The starting design was a 70-residue minibinder with two helices, aimed at ribosome-binding factor A from Candidatus Stercoripulliclostridium.

Target: MKIERVNSEIRKELMELITLEVKDPRVHDCEMLSIMRAETTGDLKYCKVYVSVMGSPDPAGVISGLNAASGYLRNELFARLKIRAVPELIFVLDDSIEYGLKIDRILKELNKDEKK

Starting design: SELERRVARIERRMRELYARLARTFAAMRRAGTATKRSVRRVVRPINKEFKELVIAKAQTEIEIFDLAEQ

Here is the predicted structure of the unmutated complex.
């Protein structure tokens, strides 16, 4: 069983679960929440889940709500995944929004003399 | 393979939608007067498609991994 397959399974199931099952109002105090990547340790003990949050007055509060629900989410993953152990989930903010915007601006500056 | 091309198409669409979301929120923040309803109306369909693509990409990746295991 490959770790990258586990990461894909976790991303899929968490995206569904957070949308439909998590009721904590802190988690939904945003306009956009998406699972961007999951990085599981080789021993399957821990999974760092990178979450993009947009349109929130308190993105850190959204992450705190997710981490408060992590035990619940782990139990739900156990019911859905076909692996021997479900990792402990650690949710962190994904800063790729800022990185993506910076890269997009750089690419536009580099490409202004190129044909499309 | 066909599945790998599907992942690439999904990734490309996700990057397009992500950039549009990010620019929309950045523009609204700079304007300082955008209403929550106006932002939500623009963002909601984009966000819906983005979430569906996250799930579809992961599912396609799982199919690729399953086919690669003998």
């Amino acid at each position: 069983m490959k770790i990258e397959r586990v990461n894909s399974e976790i991303r899929k199931e968490l995206m569904e679960l957070i949308t439909l099952e998590v009721k904590d109002p802190r988690v939904h105090d945003c306009e956009m929440l998406s699972i961007m990547r999951a990085e599981t340790t080789g021993d399957l003990k821990y999974c760092k889940v990178y979450v993009s949050v947009m349109g929130s007055p308190d993105p850190a509060g959204v992450i705190s709500g997710l981490n408060a629900a992590s035990g619940y989410l782990r139990n739900e993953l156990f019911a859905r995944l076909k692996i021997r152990a479900v990792p402990e989930l650690i949710f962190v903010l994904d800063d790729s929004i800022e990185y993506g915007l910076k890269i997009d601006r750089i690419l536009k500056e580099l490409n202004k003399d190129e044909k499309k | 393979s066909e599945l790998e091309r599907r992942v690439a198409r999904i990734e490309r669409r996700m990057r397009e939608l992500y950039a549009r979301l990010a620019r929309t929120f950045a523009a609204m923040r700079r304007a300082g007067t955008a209403t929550k309803r106006s932002v939500r109306r623009v963002v909601r369909p984009i966000n819906k498609e983005f979430k569906e693509l996250v799930i579809a990409k992961a599912q396609t990746e799982i199919e690729i991994f399953d086919l690669a295991e003998q």

The binder's first helix set Tyr18, Leu21 and Phe25 against a largely hydrophobic patch around the target's strand residues Met32 and Met54. Its second helix crossed the strands at Phe50, then followed a charged target helix from Glu16 back to Glu4. All structures here were computed, and each effect on binding reflects a prediction model's assessment of the interface, not a measurement.

## Step 1: Y18N/Q59Y

The binder's Tyr18 packed against target Met54 and Ile97, hydrogen bonding to Ser52 and the Ile97 backbone, while binder Gln59 rested on target Lys12. With both replaced, predicted binding was much weaker, and no reliable pose emerged. Asparagine may be too short to fill the ring's place, though either mutation could be responsible.

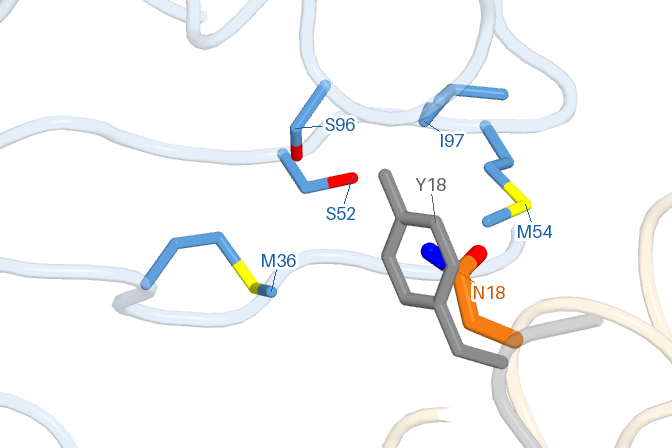
Y18N overlaid on the earlier pose near target Ser52, Met54 and Ile97, with the old side chain gray, the new one orange and target residues blue. Each close-up shows one of several predicted models, with close polar atoms joined by dashes; the text follows the consensus of the predictions, so the two can differ.

## Step 2: Y18F/I55V

This step removed the hydrogen-bonding hydroxyl of binder Tyr18 and shortened Ile55, which touched target Met15 and Glu16. Predicted binding weakened sharply. Phe18 lay against target Met36 and Met54 without hydrogen bonds, and Val55 met Lys12 and Met15. Losing the polar anchor plausibly hurt, but its share could not be separated.

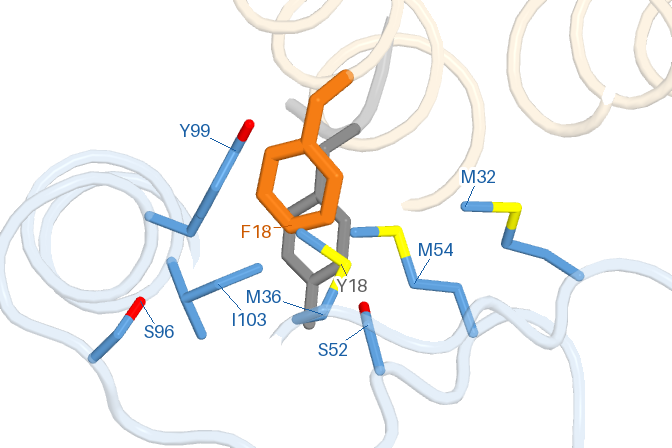
Y18F beside target Met36, Ser52 and Met54.

## Step 3: I55K/F65I

Both mutations fell on the binder's second helix: Ile55, over target Met15 and Glu16, and Phe65, over target Glu4 and Arg5. The pair gave far weaker predicted binding and no dependable placement. A lysine may be unwelcome near the target's Arg11 and Lys12, and isoleucine offers less surface than an aromatic ring.

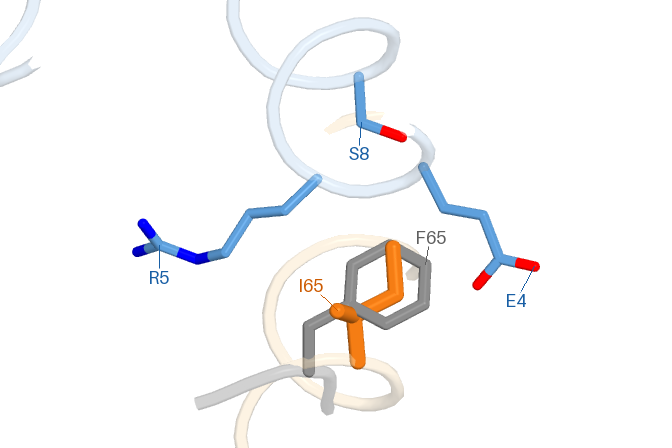
F65I with target Glu4, Arg5 and Ser8.

## Step 4: I55Y

Binder Ile55 alone was changed, putting a ring at its contact with target Met15 and Glu16. Binding was predicted to be much weaker. The model could not settle on a pose, perhaps because tyrosine was too bulky for the gap between the helices.

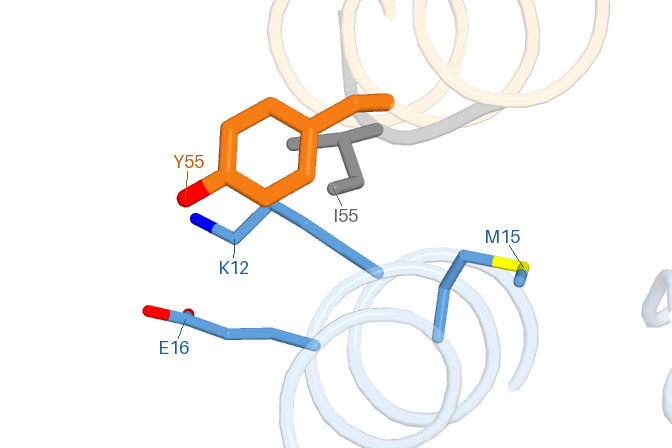
I55Y near target Lys12, Met15 and Glu16.

## Step 5: A58V/E61R

The binder's Ala58 touched target Lys12, and its Glu61 made a hydrogen bond to target Ser8 and a salt bridge with Arg11. Predicted binding became far weaker, leaving no trustworthy pose. Reversing the charge opposite Arg11 probably turned attraction into repulsion, although valine, a poor helix former, may have contributed.

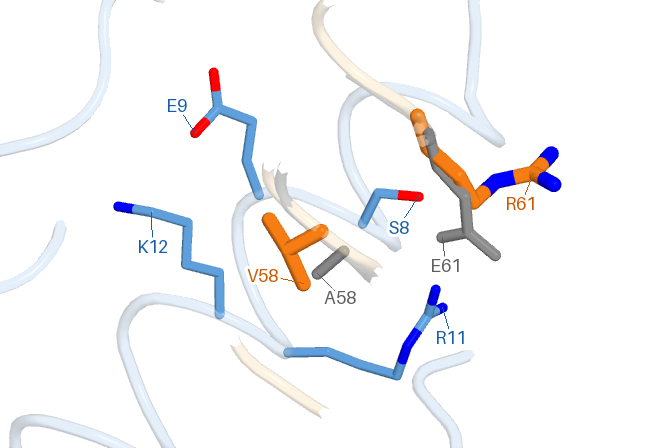
A58V/E61R overlaid on the earlier pose near target Ser8, Arg11 and Lys12.

## Step 6: T24I/D66E

Binder Thr24 had no lasting target contact, whereas Asp66 formed a salt bridge with target Arg5. Here predicted binding was stronger, and the variant became the best design so far. Glu66 kept the bridge and also packed against Arg5, which gained another bridge from binder Glu69. Glutamate's extra reach may have helped; Ile24 stayed off the target, but an indirect effect remained possible.

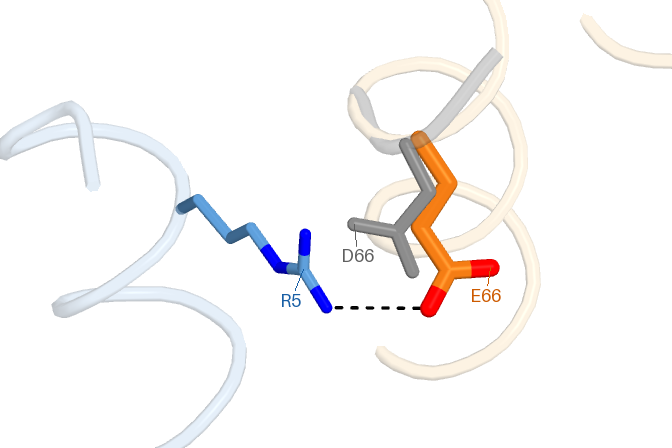
D66E facing target Arg5.

## Step 7: A58W

Tryptophan replaced binder Ala58, a small residue lying against target Lys12. The result was much weaker predicted binding, with no convincing pose. So large and rigid a ring probably could not fit this close to the target helix.

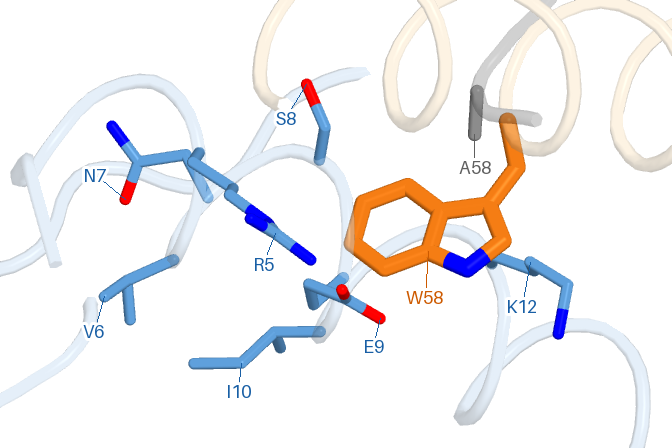
A58W overlaid on the earlier pose near target Ser8, Glu9 and Lys12.

## Step 8: A58E

The same binder alanine, next to target Lys12, became glutamate. Predicted binding strengthened, and A58E was carried forward with T24I/D66E. Glu58 packed against target Ser8 and Arg11, hydrogen bonding to the former and forming a salt bridge with the latter. A flexible acid apparently suited this basic stretch.

The pose also shifted. Binder Arg15 reached target Ile97, Gly100 and Leu101, Tyr18 traded its hydrogen bond to target Ser52 for one to Glu98, and Asn47 lost its bond to the target's Glu31 backbone.

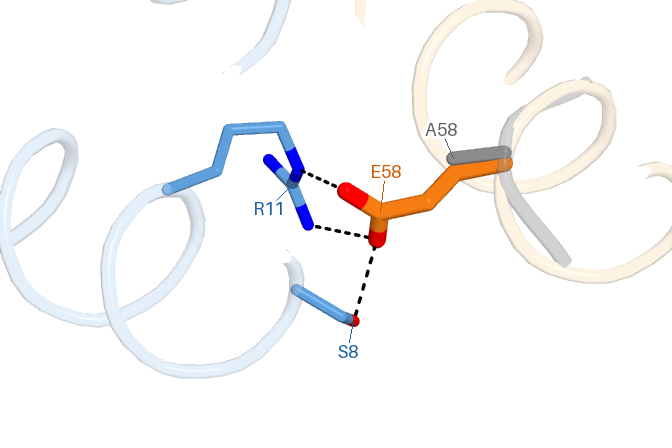
A58E with target Ser8 and Arg11, the old binder overlaid on the new pose.

## Step 9: L21Y/E69L

Binder Leu21 sat on target Met32 and Met54; Glu69 now paired with target Lys2, though near the like-charged Glu4. Changing both left predicted binding far weaker. Tyr21 contacted target Met54 and Gly55, binder Phe25 lost Glu31 and Met32, and Leu69 only grazed Lys2. Crowding by the ring and the missing salt bridge were both plausible causes.

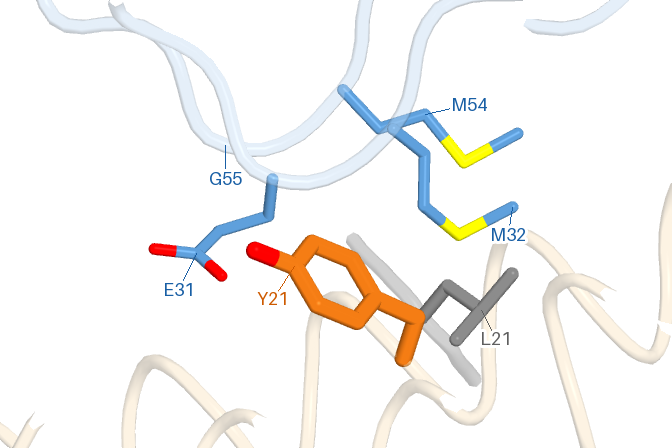
L21Y among target Glu31, Met32, Met54 and Gly55.

## Step 10: M14I/F25R

The binder's Met14 just brushed target Met36 and Ile97, while Phe25 covered target Glu31, Met32, Met54 and Gly55. Much weaker binding was predicted, and the placement became uncertain. Putting a charge on the methionine patch seems the likelier cause, though neither mutation was tested alone.

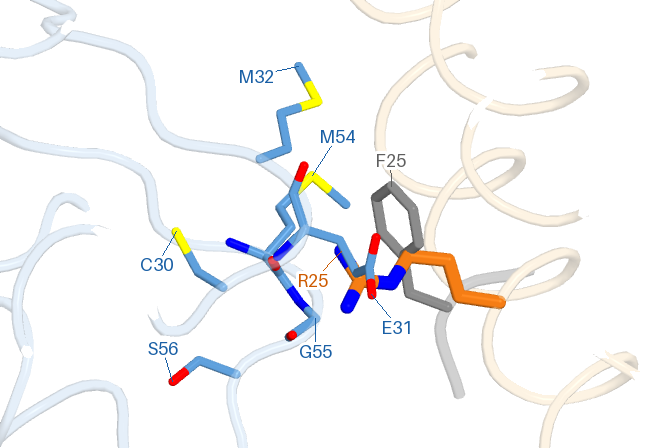
F25R overlaid on the earlier pose near target Glu31, Met32, Met54 and Gly55.

## Step 11: R15A/F50L

Binder Arg15 lay along target Ile97, Gly100 and Leu101 and made a salt bridge with Asp104. Binder Phe50 spanned target Met32, Met36 and Ile97. With both shortened, predicted binding was considerably weaker. Ala15 retained only Leu101, Leu50 scarcely reached Met32, and binder Tyr18 lost its bond to target Glu98. Both sites probably needed the longer reach.

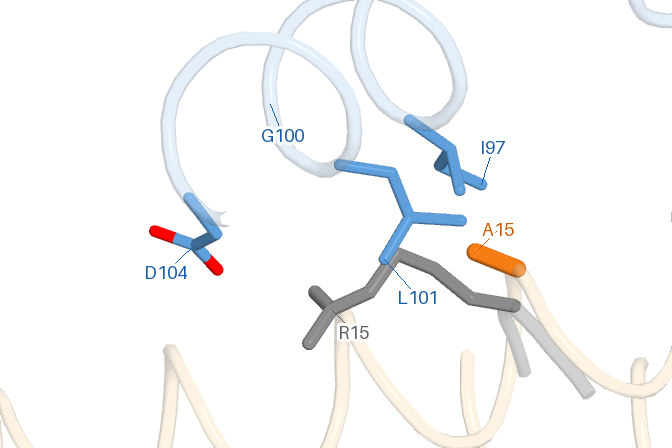
R15A opposite target Ile97, Gly100, Leu101 and Asp104.

## Step 12: F25H

Histidine took the place of binder Phe25 over target Glu31, Met32, Met54 and Gly55. Predicted binding came out weaker. His25 kept all those contacts except Met32, suggesting that a smaller, more polar ring covered the methionines less well.

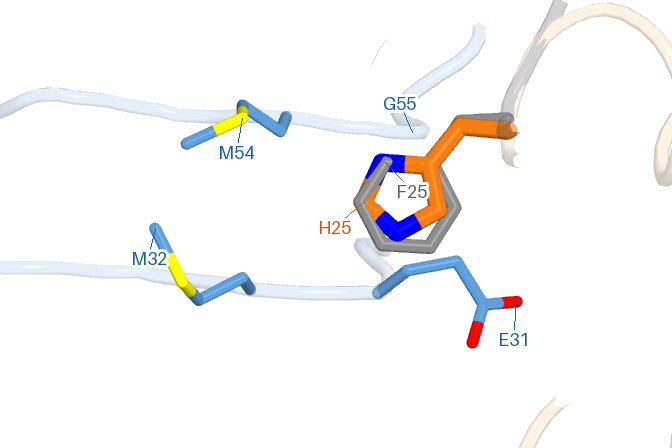
F25H against target Glu31, Met32, Met54 and Gly55.

## Step 13: F25E/R40H

Binder Phe25 and Arg40 both met target Glu31, the first by packing and the second through a salt bridge. Their replacement made predicted binding much weaker. The pose moved, Glu25 hardly met Glu31 and Gly55, and His40 held no stable contact. The pair likely sacrificed hydrophobic cover and charge matching together.

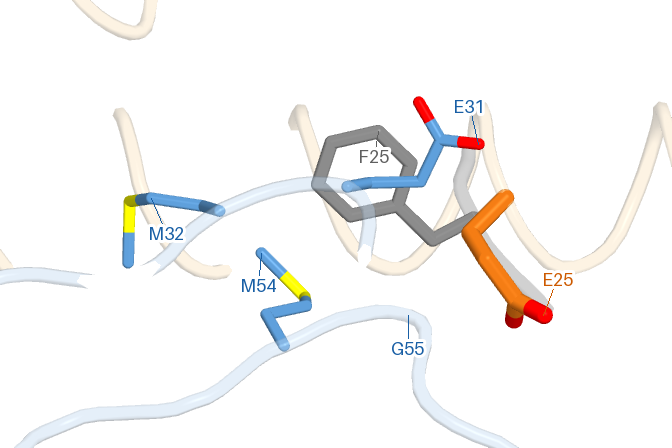
F25E near target Glu31, Met32, Met54 and Gly55.

## Step 14: Y18L/L21M

Binder Tyr18 touched target Met54, Ile97, Glu98 and Leu101, with a hydrogen bond to Glu98, and Leu21 bridged target Met32 and Met54. Predicted binding ended up far weaker. Leu18 kept only Met54 and Ile97, and Met21 only Met32. Hydrophobicity alone was evidently insufficient; shape and the tyrosine hydroxyl may both matter.

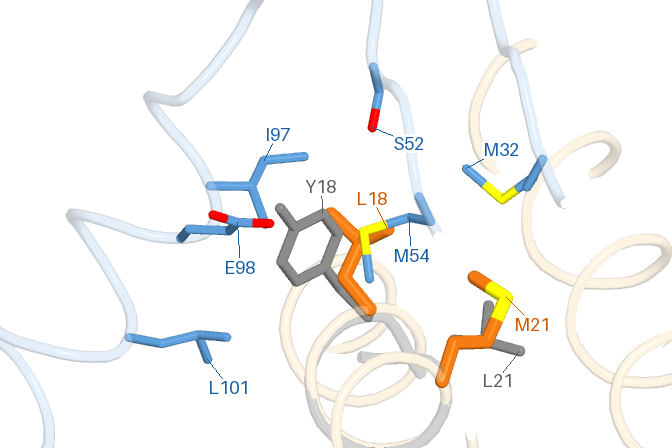
Y18L/L21M with target Met32, Met54, Ile97, Glu98 and Leu101.

## Step 15: A31L/I55S

Ala31, in the binder's loop, made no persistent target contact, and binder Ile55 by now only skimmed target Arg11. Stronger binding was predicted, so both mutations joined the best design so far. Ser55 hydrogen bonded to Arg11, while binder Phe50 and Val54 gained target Ser34 and Arg11, respectively. A small polar residue seemed to suit the shifted pose, although Leu31, still clear of the target, may have helped indirectly.

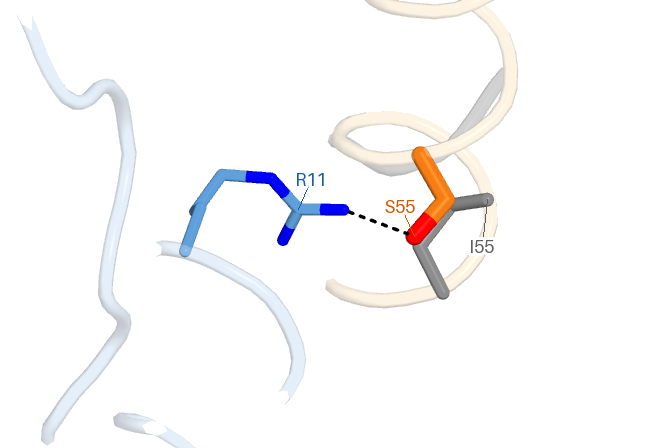
I55S beside target Arg11.

## Step 16: L21S

Serine replaced binder Leu21, which rested on target Met32 and Met54. This weakened predicted binding. Ser21 touched only Met54, and binder Lys51 moved from target Met15 to Met32. The small polar side chain probably left the patch underfilled.

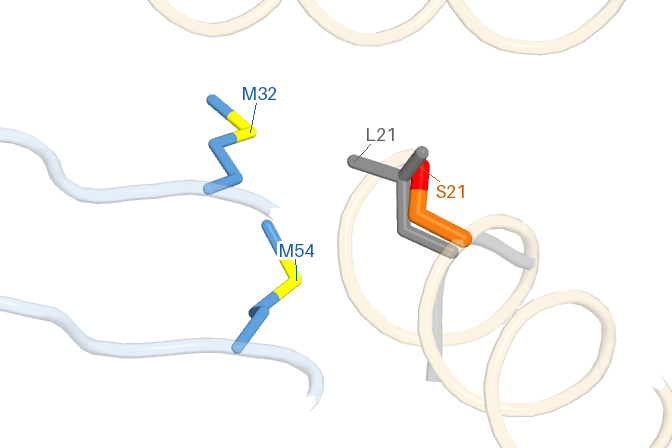
L21S over target Met32 and Met54.

## Step 17: Y18K/N47M

This step changed binder Tyr18, with its bond to target Glu98 and surrounding packing, and Asn47, which touched target Met32. Predicted binding was weaker. Met47 kept that contact, but Lys18 reached only Met54 and made no salt bridge with Glu98. Binder Arg15 also lost its bridge to target Asp104, hinting that the tyrosine had steadied this region.

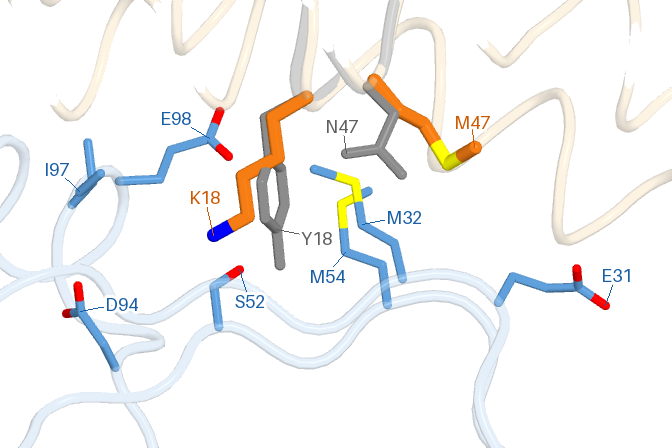
Y18K/N47M near target Met32, Met54, Ile97 and Glu98.

## Step 18: L21Y

Tyrosine was now tried alone in place of binder Leu21, on target Met32 and Met54. The model predicted much weaker binding. Tyr21 lay on target Glu31, Met54 and Gly55, and binder Phe25 lost both methionines. The new ring appeared to displace its neighbor, as it may have done in step 9.

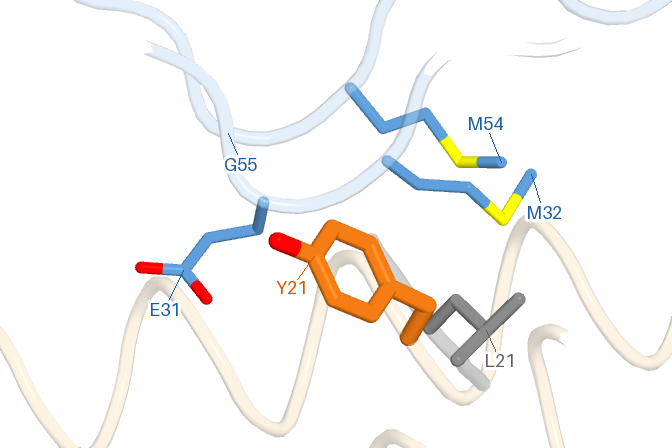
L21Y alongside target Glu31, Met32, Met54 and Gly55.

## Step 19: N47V/V54F

The binder's Asn47 touched target Met32, and its Val54 packed against target Arg11 and Met36. Predicted binding weakened greatly. Val47 had no regular contact, Phe54 traded Met36 for Ile35, and binder Phe50 lost target Ser34 and Met36. The added ring may have crowded Phe50, though the two mutations were not separated.

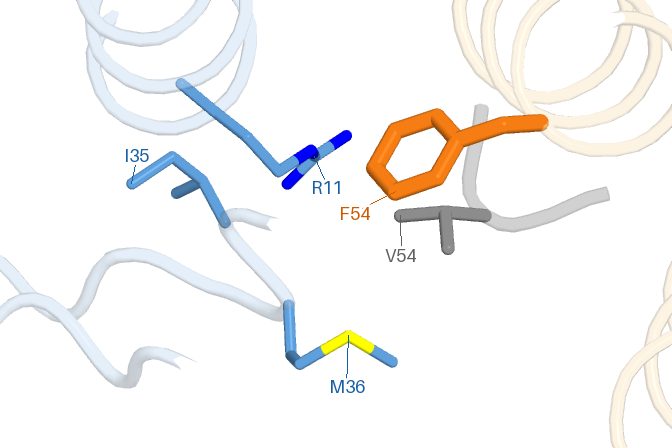
V54F with target Arg11, Ile35 and Met36.

## What the predictions favor

The best design overall came from step 15 and carried T24I/A31L/I55S/A58E/D66E. Its interface was modelled confidently, and its predicted binding was much stronger than the starting design's.

Final design: SELERRVARIERRMRELYARLARIFAAMRRLGTATKRSVRRVVRPINKEFKELVSAKEQTEIEIFELAEQ

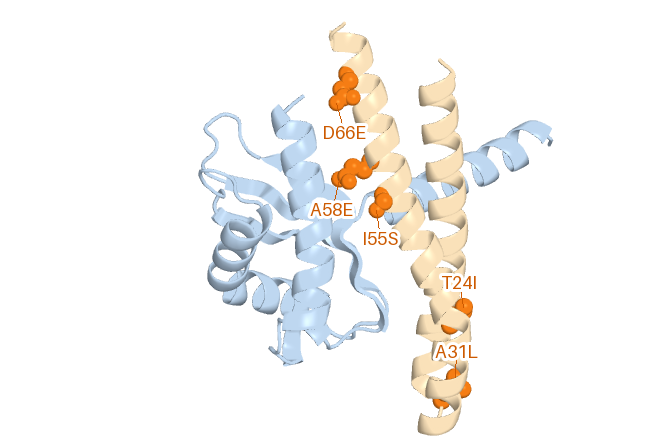
The final complex, with the target pale blue, the binder pale orange and the side chains that differ from the start as orange spheres.

On the target's methionine patch (Met32, Met36 and Met54), the predictions favored closely fitted hydrophobic groups: binder Leu21, Phe25, Phe50 and a compact Val54. Binder Tyr18 combined packing with a hydrogen bond to target Glu98, and no variant replacing it did as well. At the edges, binder Arg15 and Arg40 matched target Asp104 and Glu31.

Along the target's basic helix, the predictions favored acidic or small polar partners: binder Glu58 for Ser8 and Arg11, Ser55 for Arg11, and Glu66 for Arg5. Of these, only Glu58 was tested alone.

The changes to avoid, by these predictions, were large rings at binder positions 21, 55 and 58, and smaller polar residues at 21 and 25. Paired mutations also argued, less firmly, against a ring at 54, a charge at 25, shortening 15 or 50, and new positive charges facing the target's Arg11.